# Nanobody mutations against an Agrococcus protein

The target is an unannotated protein from Agrococcus sp. SL85, possibly a single domain of it.

Target sequence: MDALINAAPESVVAKPIGTLPALTQDLSLVVSLDVPALELMNTVREGCGELLEDISLTDDYRGSNIAENSKSLTFALRFRAMDRTLTQVEASEARDKAVALASKRFKAEIRA

Starting nanobody, numbered sequentially along the chain: QVQLVESGGGLVQAGGTLKLSCAASGSTFNIYIMAWYRQAPGKQRELVASIFKSGVINYADSVKGRFTISKDNAENTLYLRMNSLKPEDTAVYYCKAIQEVRGGFDIYWGQGTQVTVSS

The two are predicted to dock like this:
């Protein structure tokens, strides 16, 4: 960003030129143990679409609280639009599309 | 396009039972997920229960054991049987459908039905 960036704010939320606030959400999905985490992550990224700025795997749980031969993978999702501040509804709908795609490809289940 | 119409809401005393219905009409092929959400005044809309095309069902912890989701594929109708209702269950209940379409998925919401549980 050449020459258009104003001084960064210190303690007040402000929008630097070219950056709008991000919105974060978690997504936990239950899949078969044989589903590679990277493949599921790539599917979630694809389903969320262009509003997803970043995704990271934050938990890989294989305990007794889920179905046998399954694991629960938790992703941190960060959403941002180039031209507006996102609403929670917009981010949730992007996440829902990722759930639908993961369900189609891997029979993934959302963990409420 | 899919249209969703909820019904069956109302006023009920704590400990009571209600059955909600959500009739889906229009182009209802390839609906991959149907779900019930609820929104209490001043709170965010939250998932109550979902049912996947595969038949897999998921419940929020707060309703598990009390609520039962089911779907009649022949009638394209989603149900929520709510037993042992508590005042905390008071909310507008919304039906959601996620449909596979060319190029992705579309999301549809109903207009909601009010459930009020008196103590």
């Amino acid at each position: 960003m050449d020459a258009l960036i104003n001084a960064a704010p210190e303690s007040v939320v402000a929008k630097p030129i070219g950056t709008l606030p991000a919105l974060t959400q978690d997504l936990s999905l239950v899949v078969s143990l044989d589903v590679p985490a990277l493949e599921l992550m790539n599917t979630v990224r694809e389903g969320c679409g262009e509003l997803l700025e970043d995704i990271s795997l934050t938990d890989d749980y294989r305990g007794s609280n889920i179905a046998e031969n399954s694991k629960s993978l938790t992703f941190a999702l960060r959403f941002r639009a180039m031209d507006r501040t996102l609403t929670q509804v917009e981010a949730s709908e992007a996440r829902d599309k990722a759930v639908a795609l993961a369900s189609k490809r891997f029979k993934a289940e959302i963990r409420a | 396009q899919v249209q969703l119409v909820e019904s069956g809401g109302g006023l009920v005393q704590a400990g009571g039972t209600l059955k909600l219905s959500c009739a889906a009409s229009g182009s209802t092929f390839n609906i991959y997920i149907m779900a019930w959400y609820r929104q209490a005044p001043g709170k965010q809309r939250e998932l109550v229960a979902s049912i996947f095309k595969s038949g897999v069902i998921n419940y929020a912890d707060s309703v598990k054991g009390r609520f039962t989701i089911s779907k009649d594929n022949a009638e394209n109708t989603l149900y929520l049987r709510m037993n042992s209702l508590k005042p905390e269950d008071t909310a507008v209940y919304y039906c959601k459908a996620i449909q596979e379409v060319r190029g992705g998925f579309d999301i549809y919401w109903g207009q909601g039905t009010q459930v009020t549980v008196s103590s």

All structures and binding effects described here are computed predictions, not measurements.

## Step 1: Phe52Leu

Is the Phe52Leu variant predicted to hold onto the target as well as the starting design, its parent? No, it holds on less well in the model.

Phe52, in the binder's CDR2 loop, rests against the target's Val99, Ser103, Glu109 and Ile110, spanning a helix and a loop. The variant has no reliable modelled position on the target. Leucine is also hydrophobic, but probably cannot cover this patch as a broad ring does. The parent stays.

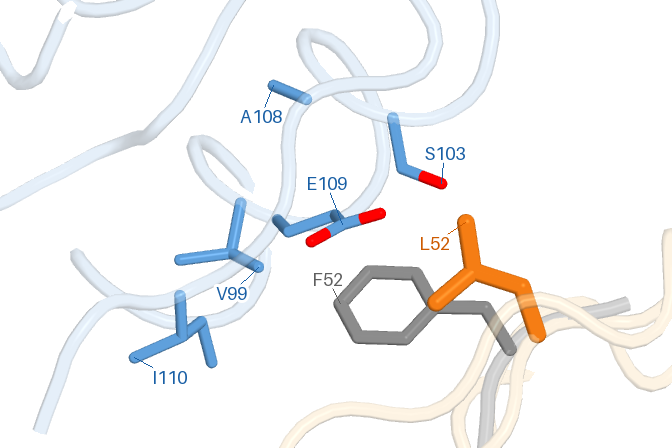
Phe52Leu beside target Val99, Ser103, Glu109 and Ile110, with the old side chain gray, the new one orange and target residues blue. The close-ups each come from a single predicted structure, whose polar contacts are dashed; the description keeps to bonds found in a majority of the models.

## Step 2: Glu100Gln

Is Glu100Gln predicted to bind less well than the parent? Yes, far weaker binding is predicted.

Glu100, in the binder's CDR3, lies against the target's Lys104 and forms a salt bridge with it. Glutamine has nearly the same shape but no charge, and the variant cannot be placed with confidence. This suggests that the charge pairing matters, and Glu100 is kept.

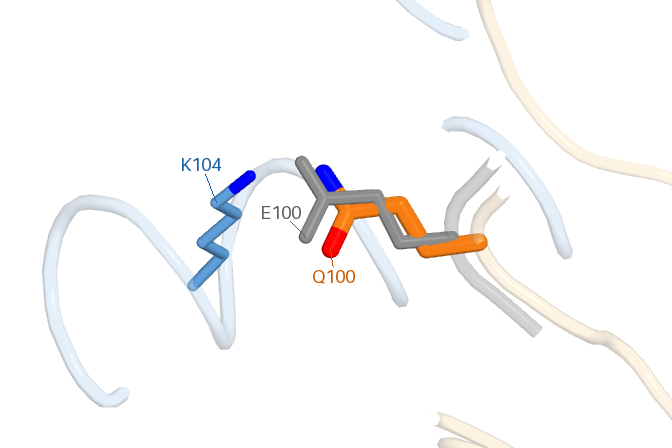
Glu100Gln beside target Lys104.

## Step 3: Ile33Leu

Does Ile33Leu leave the target more firmly bound in the model? No, much less firmly.

Ile33, in the binder's CDR1, meets the target's Val99 and Ala100, a small hydrophobic patch on the helix. With leucine, no dependable complex emerges. The two side chains are equal in size, but isoleucine branches closer to the backbone, so the patch probably selects for shape as well as hydrophobicity. Ile33 remains.

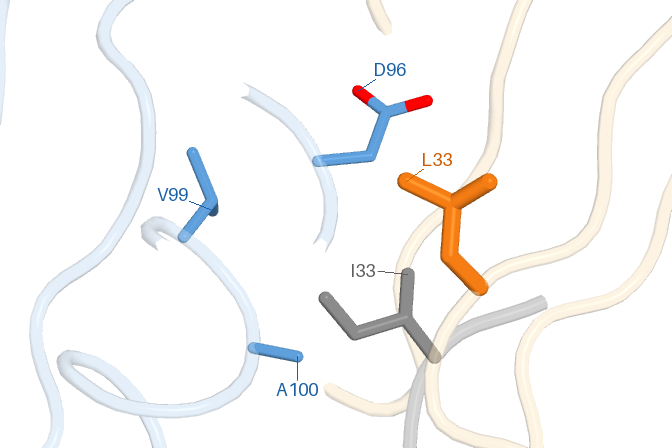
Ile33Leu near target Asp96, Val99 and Ala100.

## Step 4: Ile98His

Does Ile98His impair predicted binding? Yes, severely.

The binder's Ile98, in CDR3, leans on the target's Asp96. Histidine might seem a suitable partner for an acid, yet the variant's placement is uncertain. A flat, polar ring may fit poorly in the space that the branched hydrocarbon fills. The mutation is dropped.

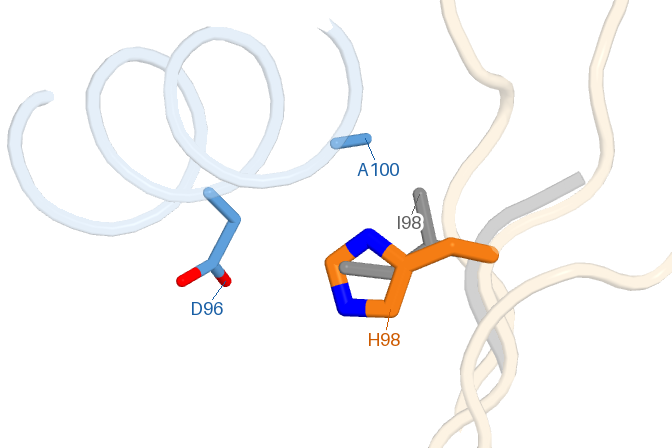
Ile98His near target Asp96 and Ala100, with the variant laid onto the parent's pose.

## Step 5: Tyr32Phe and Tyr59Trp

With Tyr32Phe and Tyr59Trp, does the modelled binder still hold on as well as before? No, its hold is predicted to be far weaker.

The binder's Tyr32, in CDR1, touches the target's Lys104, while Tyr59, in CDR2, only grazes the target's Ala112. One mutation removes a hydroxyl and the other enlarges a ring. The variant has no trustworthy binding arrangement, and the loss cannot be assigned to either change alone. Both tyrosines stay.

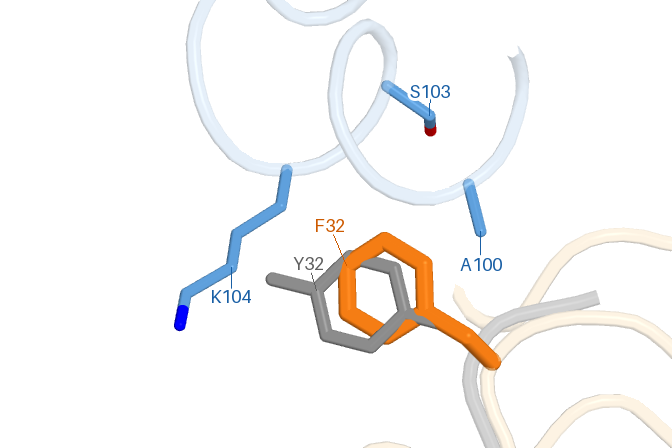
Tyr32Phe near target Ala100, Ser103 and Lys104.

## Step 6: Phe105Asp

Should Phe105Asp be expected to bind less well than the parent? Yes, much weaker binding is expected.

Phe105, in the binder's CDR3, covers the target's Ala100 and Leu101. The aspartate variant finds no convincing position. Trading a large nonpolar ring for a short acid probably removes hydrophobic contact and puts a charge against a surface that cannot satisfy it. The parent is unchanged.

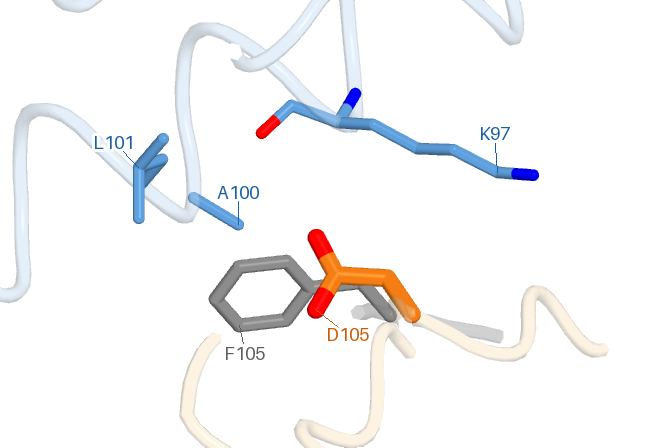
Phe105Asp near target Lys97, Ala100 and Leu101, with the variant superimposed on the parent's pose.

## Step 7: Ile107Asp

Is the target predicted to be held more firmly with Ile107Asp? No, far less firmly.

The binder's Ile107, in CDR3, sits against the target's Glu93, Asp96 and Lys97. Although these are charged residues, their carbon portions can support nonpolar contact. Aspartate would give up much of that contact and bring a negative charge near two acids, which may explain why no reliable complex is modelled. The mutation is discarded.

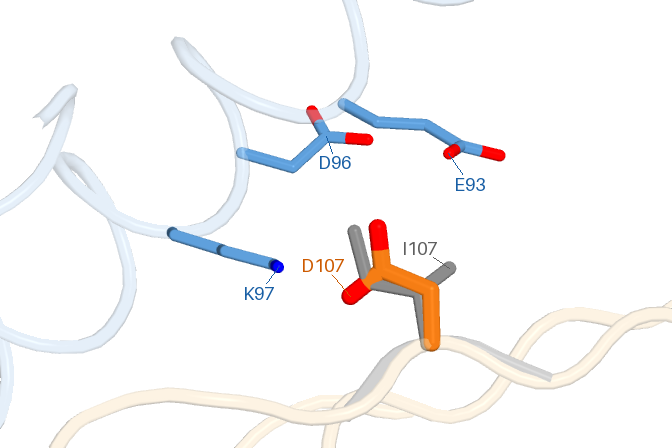
Ile107Asp near target Glu93, Asp96 and Lys97, with the variant laid onto the parent's pose.

## Step 8: Tyr32Lys and Ile107Leu

Do Tyr32Lys and Ile107Leu together impair binding in the model? Yes, greatly.

In the parent, Tyr32 contacts the target's Lys104, and Ile107 contacts its Glu93, Asp96 and Lys97. The variant's contacts are too uncertain to read. The new lysine could repel the target's Lys104, and leucine's different branching could fit the helix poorly, but this pair cannot separate those possibilities. Neither mutation is kept.

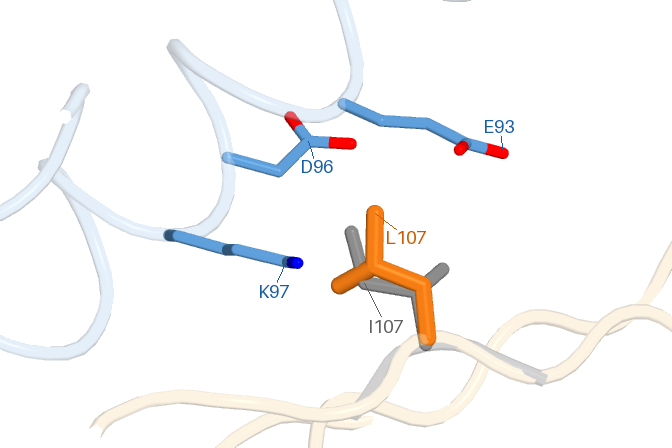
Ile107Leu near target Glu93, Asp96 and Lys97, with the variant superimposed on the parent's pose.

## Step 9: Lys96Tyr

Does the modelled Lys96Tyr variant still hold onto the target as well as before? Yes, and it is predicted to hold on better.

The binder's Lys96, at the base of CDR3, forms a salt bridge with the target's Asp96. Tyrosine replaces this with a hydrogen bond and also packs against the same aspartate. Three binder framework residues gain contacts: Tyr37 hydrogen-bonds to the target's Asp96, Gln44 meets its Gln88, and Arg45 meets its Val89.

The ring plausibly adds packing while keeping a polar partner for the acid, and may help the framework settle against the helix. This variant becomes the parent.

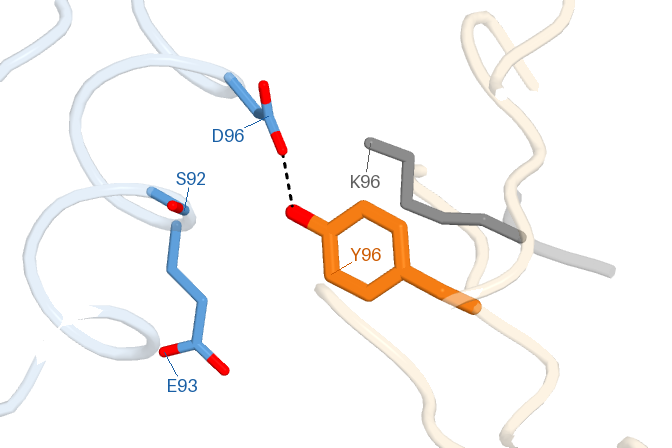
Lys96Tyr beside target Ser92, Glu93 and Asp96.

## Step 10: Tyr32Glu

Is Tyr32Glu predicted to bind less well than the new parent? No, comparable binding is predicted.

The binder's Tyr32 now lies against the target's Ser103 and Lys104. Glutamate only brushes Lys104, with no salt bridge, while the binder's Asn58 gains contact with the target's Ile110. The ring appears dispensable here, perhaps because the new contact or a loose attraction to the lysine compensates. With no clear gain, Tyr32 stays.

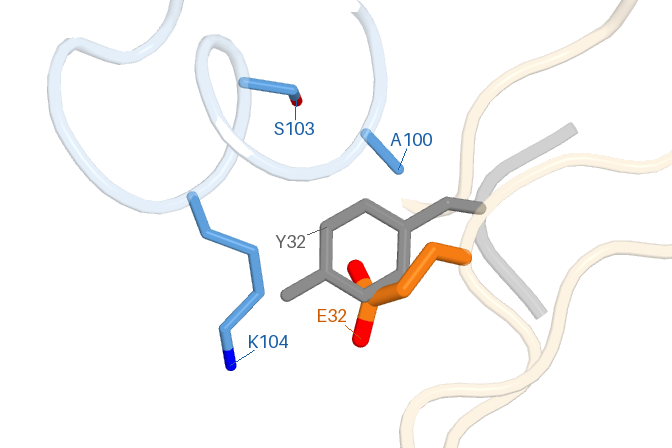
Tyr32Glu near target Ala100, Ser103 and Lys104.

## Step 11: Phe105Trp and Ile107Val

Do Phe105Trp and Ile107Val leave the modelled target more firmly bound than the parent does? Yes, more firmly, according to the prediction.

The binder's Trp105 keeps phenylalanine's contacts with the target's Ala100 and Leu101 and also reaches Lys97. Val107, one carbon smaller than isoleucine, gives up the target's Lys97 but still touches Glu93. The binder's Ile33 gains contact with the target's Asp96. Either mutation, or both, could be responsible for the improvement. Both pass into the new parent.

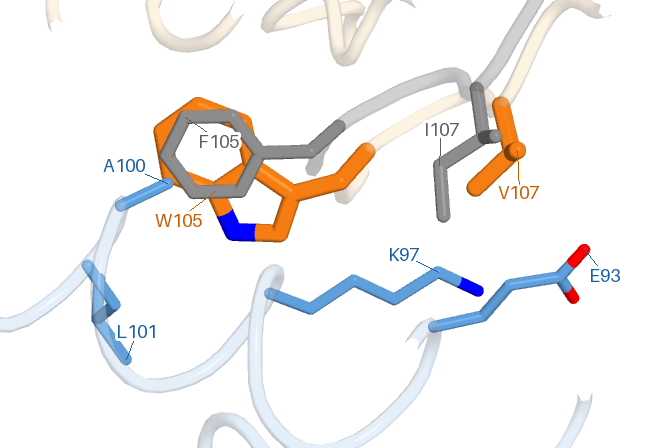
Phe105Trp and Ile107Val beside target Glu93, Lys97, Ala100 and Leu101.

## Step 12: Tyr96Lys

Does Tyr96Lys impair computed binding? Yes, it is heavily impaired.

This reversal removes the binder tyrosine that both hydrogen-bonds to and packs against the target's Asp96. Lysine could in principle restore the salt bridge, but the variant cannot be positioned reliably. A rigid ring with a hydroxyl seems to suit this site better than a flexible positive charge. Tyr96 is retained.

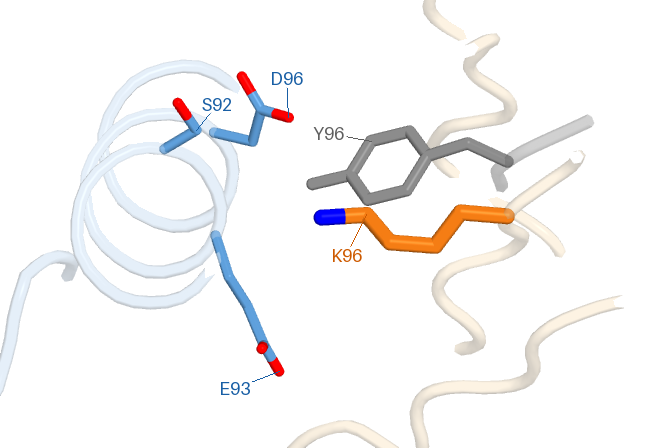
Tyr96Lys near target Ser92, Glu93 and Asp96.

## Step 13: Trp105Phe

Is the Trp105Phe variant predicted to hold on as well as the parent? Yes, and even better.

The binder's Phe105 touches the same target residues as tryptophan: Lys97, Ala100 and Leu101. The contacts therefore do not explain the gain, though the smaller ring may fit more comfortably.

This variant becomes the parent. It differs from the step 9 design only by Ile107Val and is predicted to bind better, which isolates valine as a helpful change.

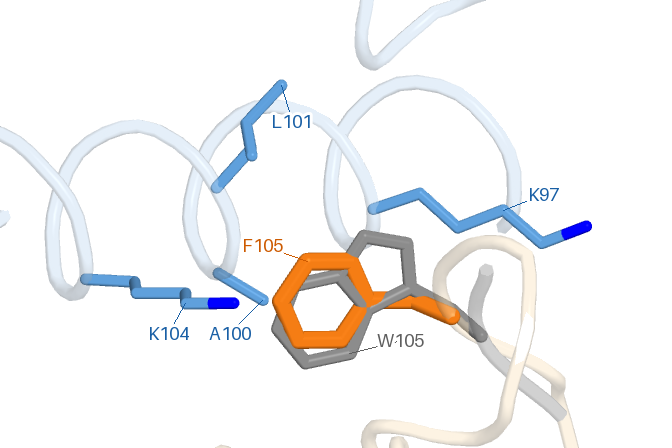
Trp105Phe beside target Lys97, Ala100, Leu101 and Lys104.

## Step 14: Val107Tyr

Is weaker binding predicted for Val107Tyr than for the parent? Yes, far weaker binding is predicted.

The binder's Val107 rests on the target's Glu93. With tyrosine, the model offers no dependable complex. Since valine is favored even over isoleucine, space here is probably tight, and an aromatic ring may crowd the helix. Val107 stays.

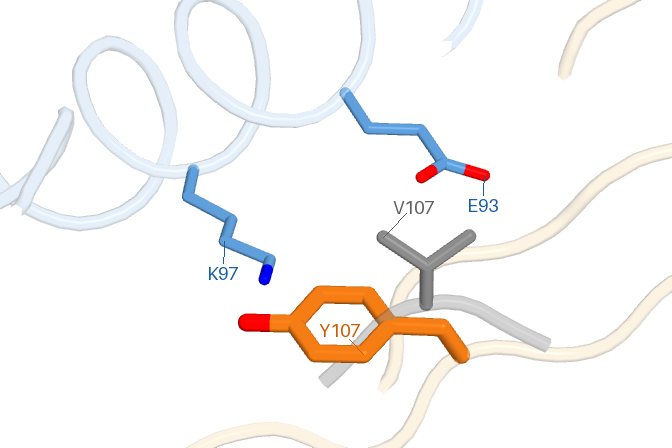
Val107Tyr near target Glu93 and Lys97.

## Step 15: Tyr96Leu

Does Tyr96Leu give a firmer modelled grip on the target? No, a much looser one.

Leucine offers hydrophobic bulk but cannot reproduce the hydrogen bond from the binder's Tyr96 to the target's Asp96, and the variant's position is unresolved. Taken with the lysine results, this suggests that the site wants ring packing and a polar group together. The parent stands.

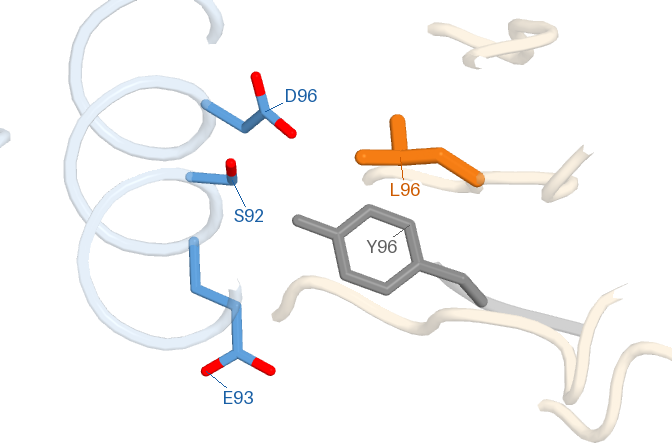
Tyr96Leu near target Ser92, Glu93 and Asp96.

## Step 16: Ser54Thr and Ile98Thr

Do Ser54Thr and Ile98Thr impair predicted binding? Yes, by a wide margin.

The binder's Ser54, in CDR2, contacts the target's Glu109, whereas Thr54 merely skims Ser103. Ile98 contacts the target's Asp96, whereas the smaller, more polar Thr98 hardly reaches Ala100. The binder's Ile33 also loses the target's Val99, and its Asn58 loses Ala112, although Val107 gains Lys97.

The interface seems to loosen in several places, and neither mutation can be blamed alone. Both are dropped.

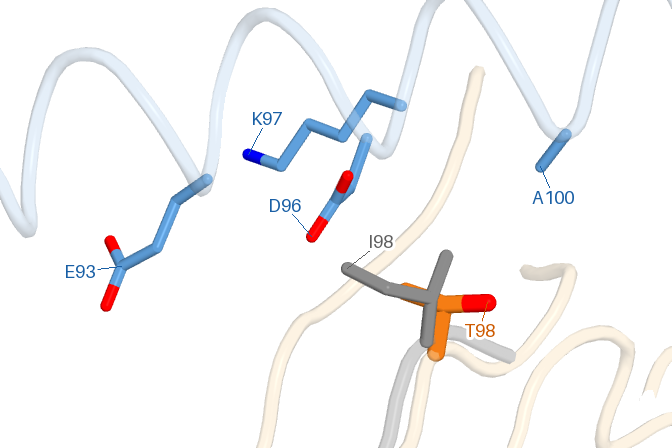
Ile98Thr near target Glu93, Asp96, Lys97 and Ala100.

## Step 17: Tyr32Trp and Ile98His

With Tyr32Trp and Ile98His, is the binder expected to hold on as well as before? No, it is predicted to hold on far less well.

In this parent, Tyr32 lies across the target's Ala100, Ser103 and Lys104, and Ile98 meets its Asp96. The variant yields no credible binding arrangement. Ile98His was very unfavorable alone in step 4 and could account for the loss, leaving tryptophan's own effect unknown. The parent is kept.

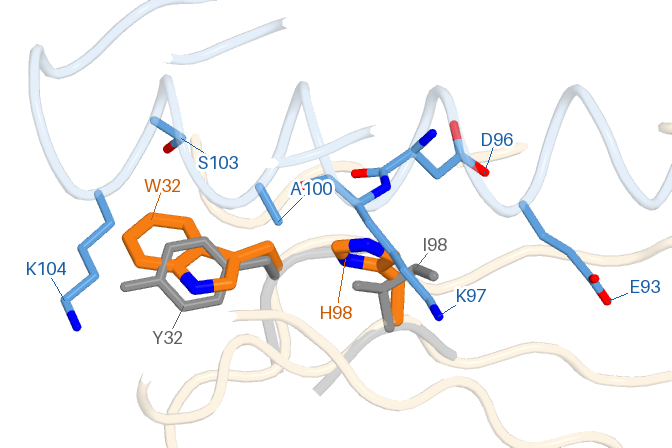
Tyr32Trp and Ile98His near target Asp96, Ala100, Ser103 and Lys104, with the variant laid onto the parent's pose.

## Step 18: Val107Gln

Is Val107Gln predicted to bind less well than the parent? Yes, much weaker binding is predicted.

Glutamine could in principle hydrogen-bond to the target's Glu93, which the binder's Val107 touches, but the variant has no secure placement. Together with the aspartate and tyrosine results, this points to a preference for a compact, nonpolar side chain. Val107 remains.

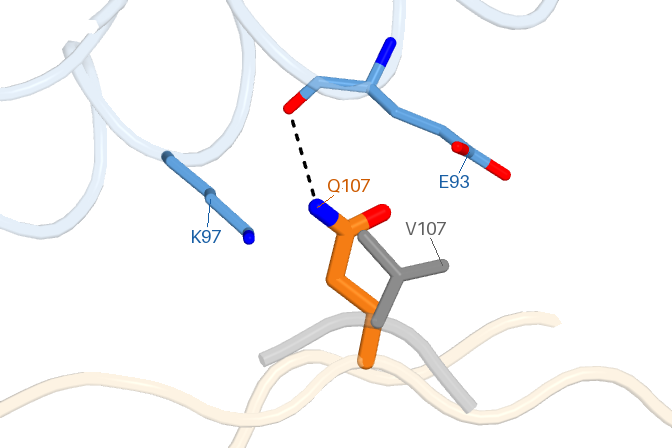
Val107Gln near target Glu93 and Lys97.

## The resulting design

The best design is the one from step 13, which differs from the start by Lys96Tyr and Ile107Val. It is predicted to bind far better than the starting nanobody, and its interface is modelled with confidence.

Final sequence: QVQLVESGGGLVQAGGTLKLSCAASGSTFNIYIMAWYRQAPGKQRELVASIFKSGVINYADSVKGRFTISKDNAENTLYLRMNSLKPEDTAVYYCYAIQEVRGGFDVYWGQGTQVTVSS

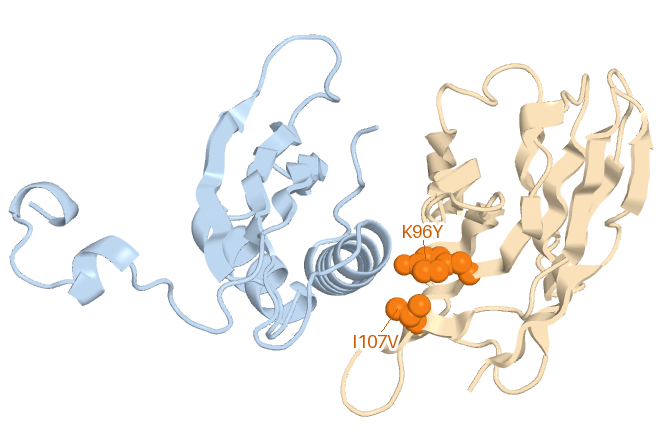
The whole final complex, with the target pale blue, the binder pale orange and the side chains that differ from the start as orange spheres.

## What this target wants from a binder

The predictions favor close coverage of the target's helical surface from Val89 to Lys104, mainly by CDR3. The binder's position 96 does best with tyrosine, which packs against the target's Asp96 and hydrogen-bonds to it. Position 107 favors a small, nonpolar valine against the target's Glu93. Position 105 favors phenylalanine over the target's Lys97, Ala100 and Leu101, and position 100 favors a negative charge opposite its Lys104.

Around these, the predictions support keeping the binder's Ile98 against the target's Asp96, Ile33 against Asp96 and Val99, and Phe52 against Val99 and Ile110. Position 32 accepts glutamate as well as tyrosine. The binder's Ser54 and Asn58 touch the target's loop, and its framework residues Arg45 and Trp109 meet the target's Val89, with Trp109 also hydrogen-bonding to Glu93. None of those four is tested alone.

In the binder, the predictions argue against lysine or leucine at 96, histidine at 98, an acid at 105, and bulky or polar side chains at 107. Even mild-looking swaps, such as leucine at 33 or 52 and glutamine at 100, are disfavored. Apart from the salt bridge to the target's Lys104, a close fit appears to count for more than adding charged or polar partners.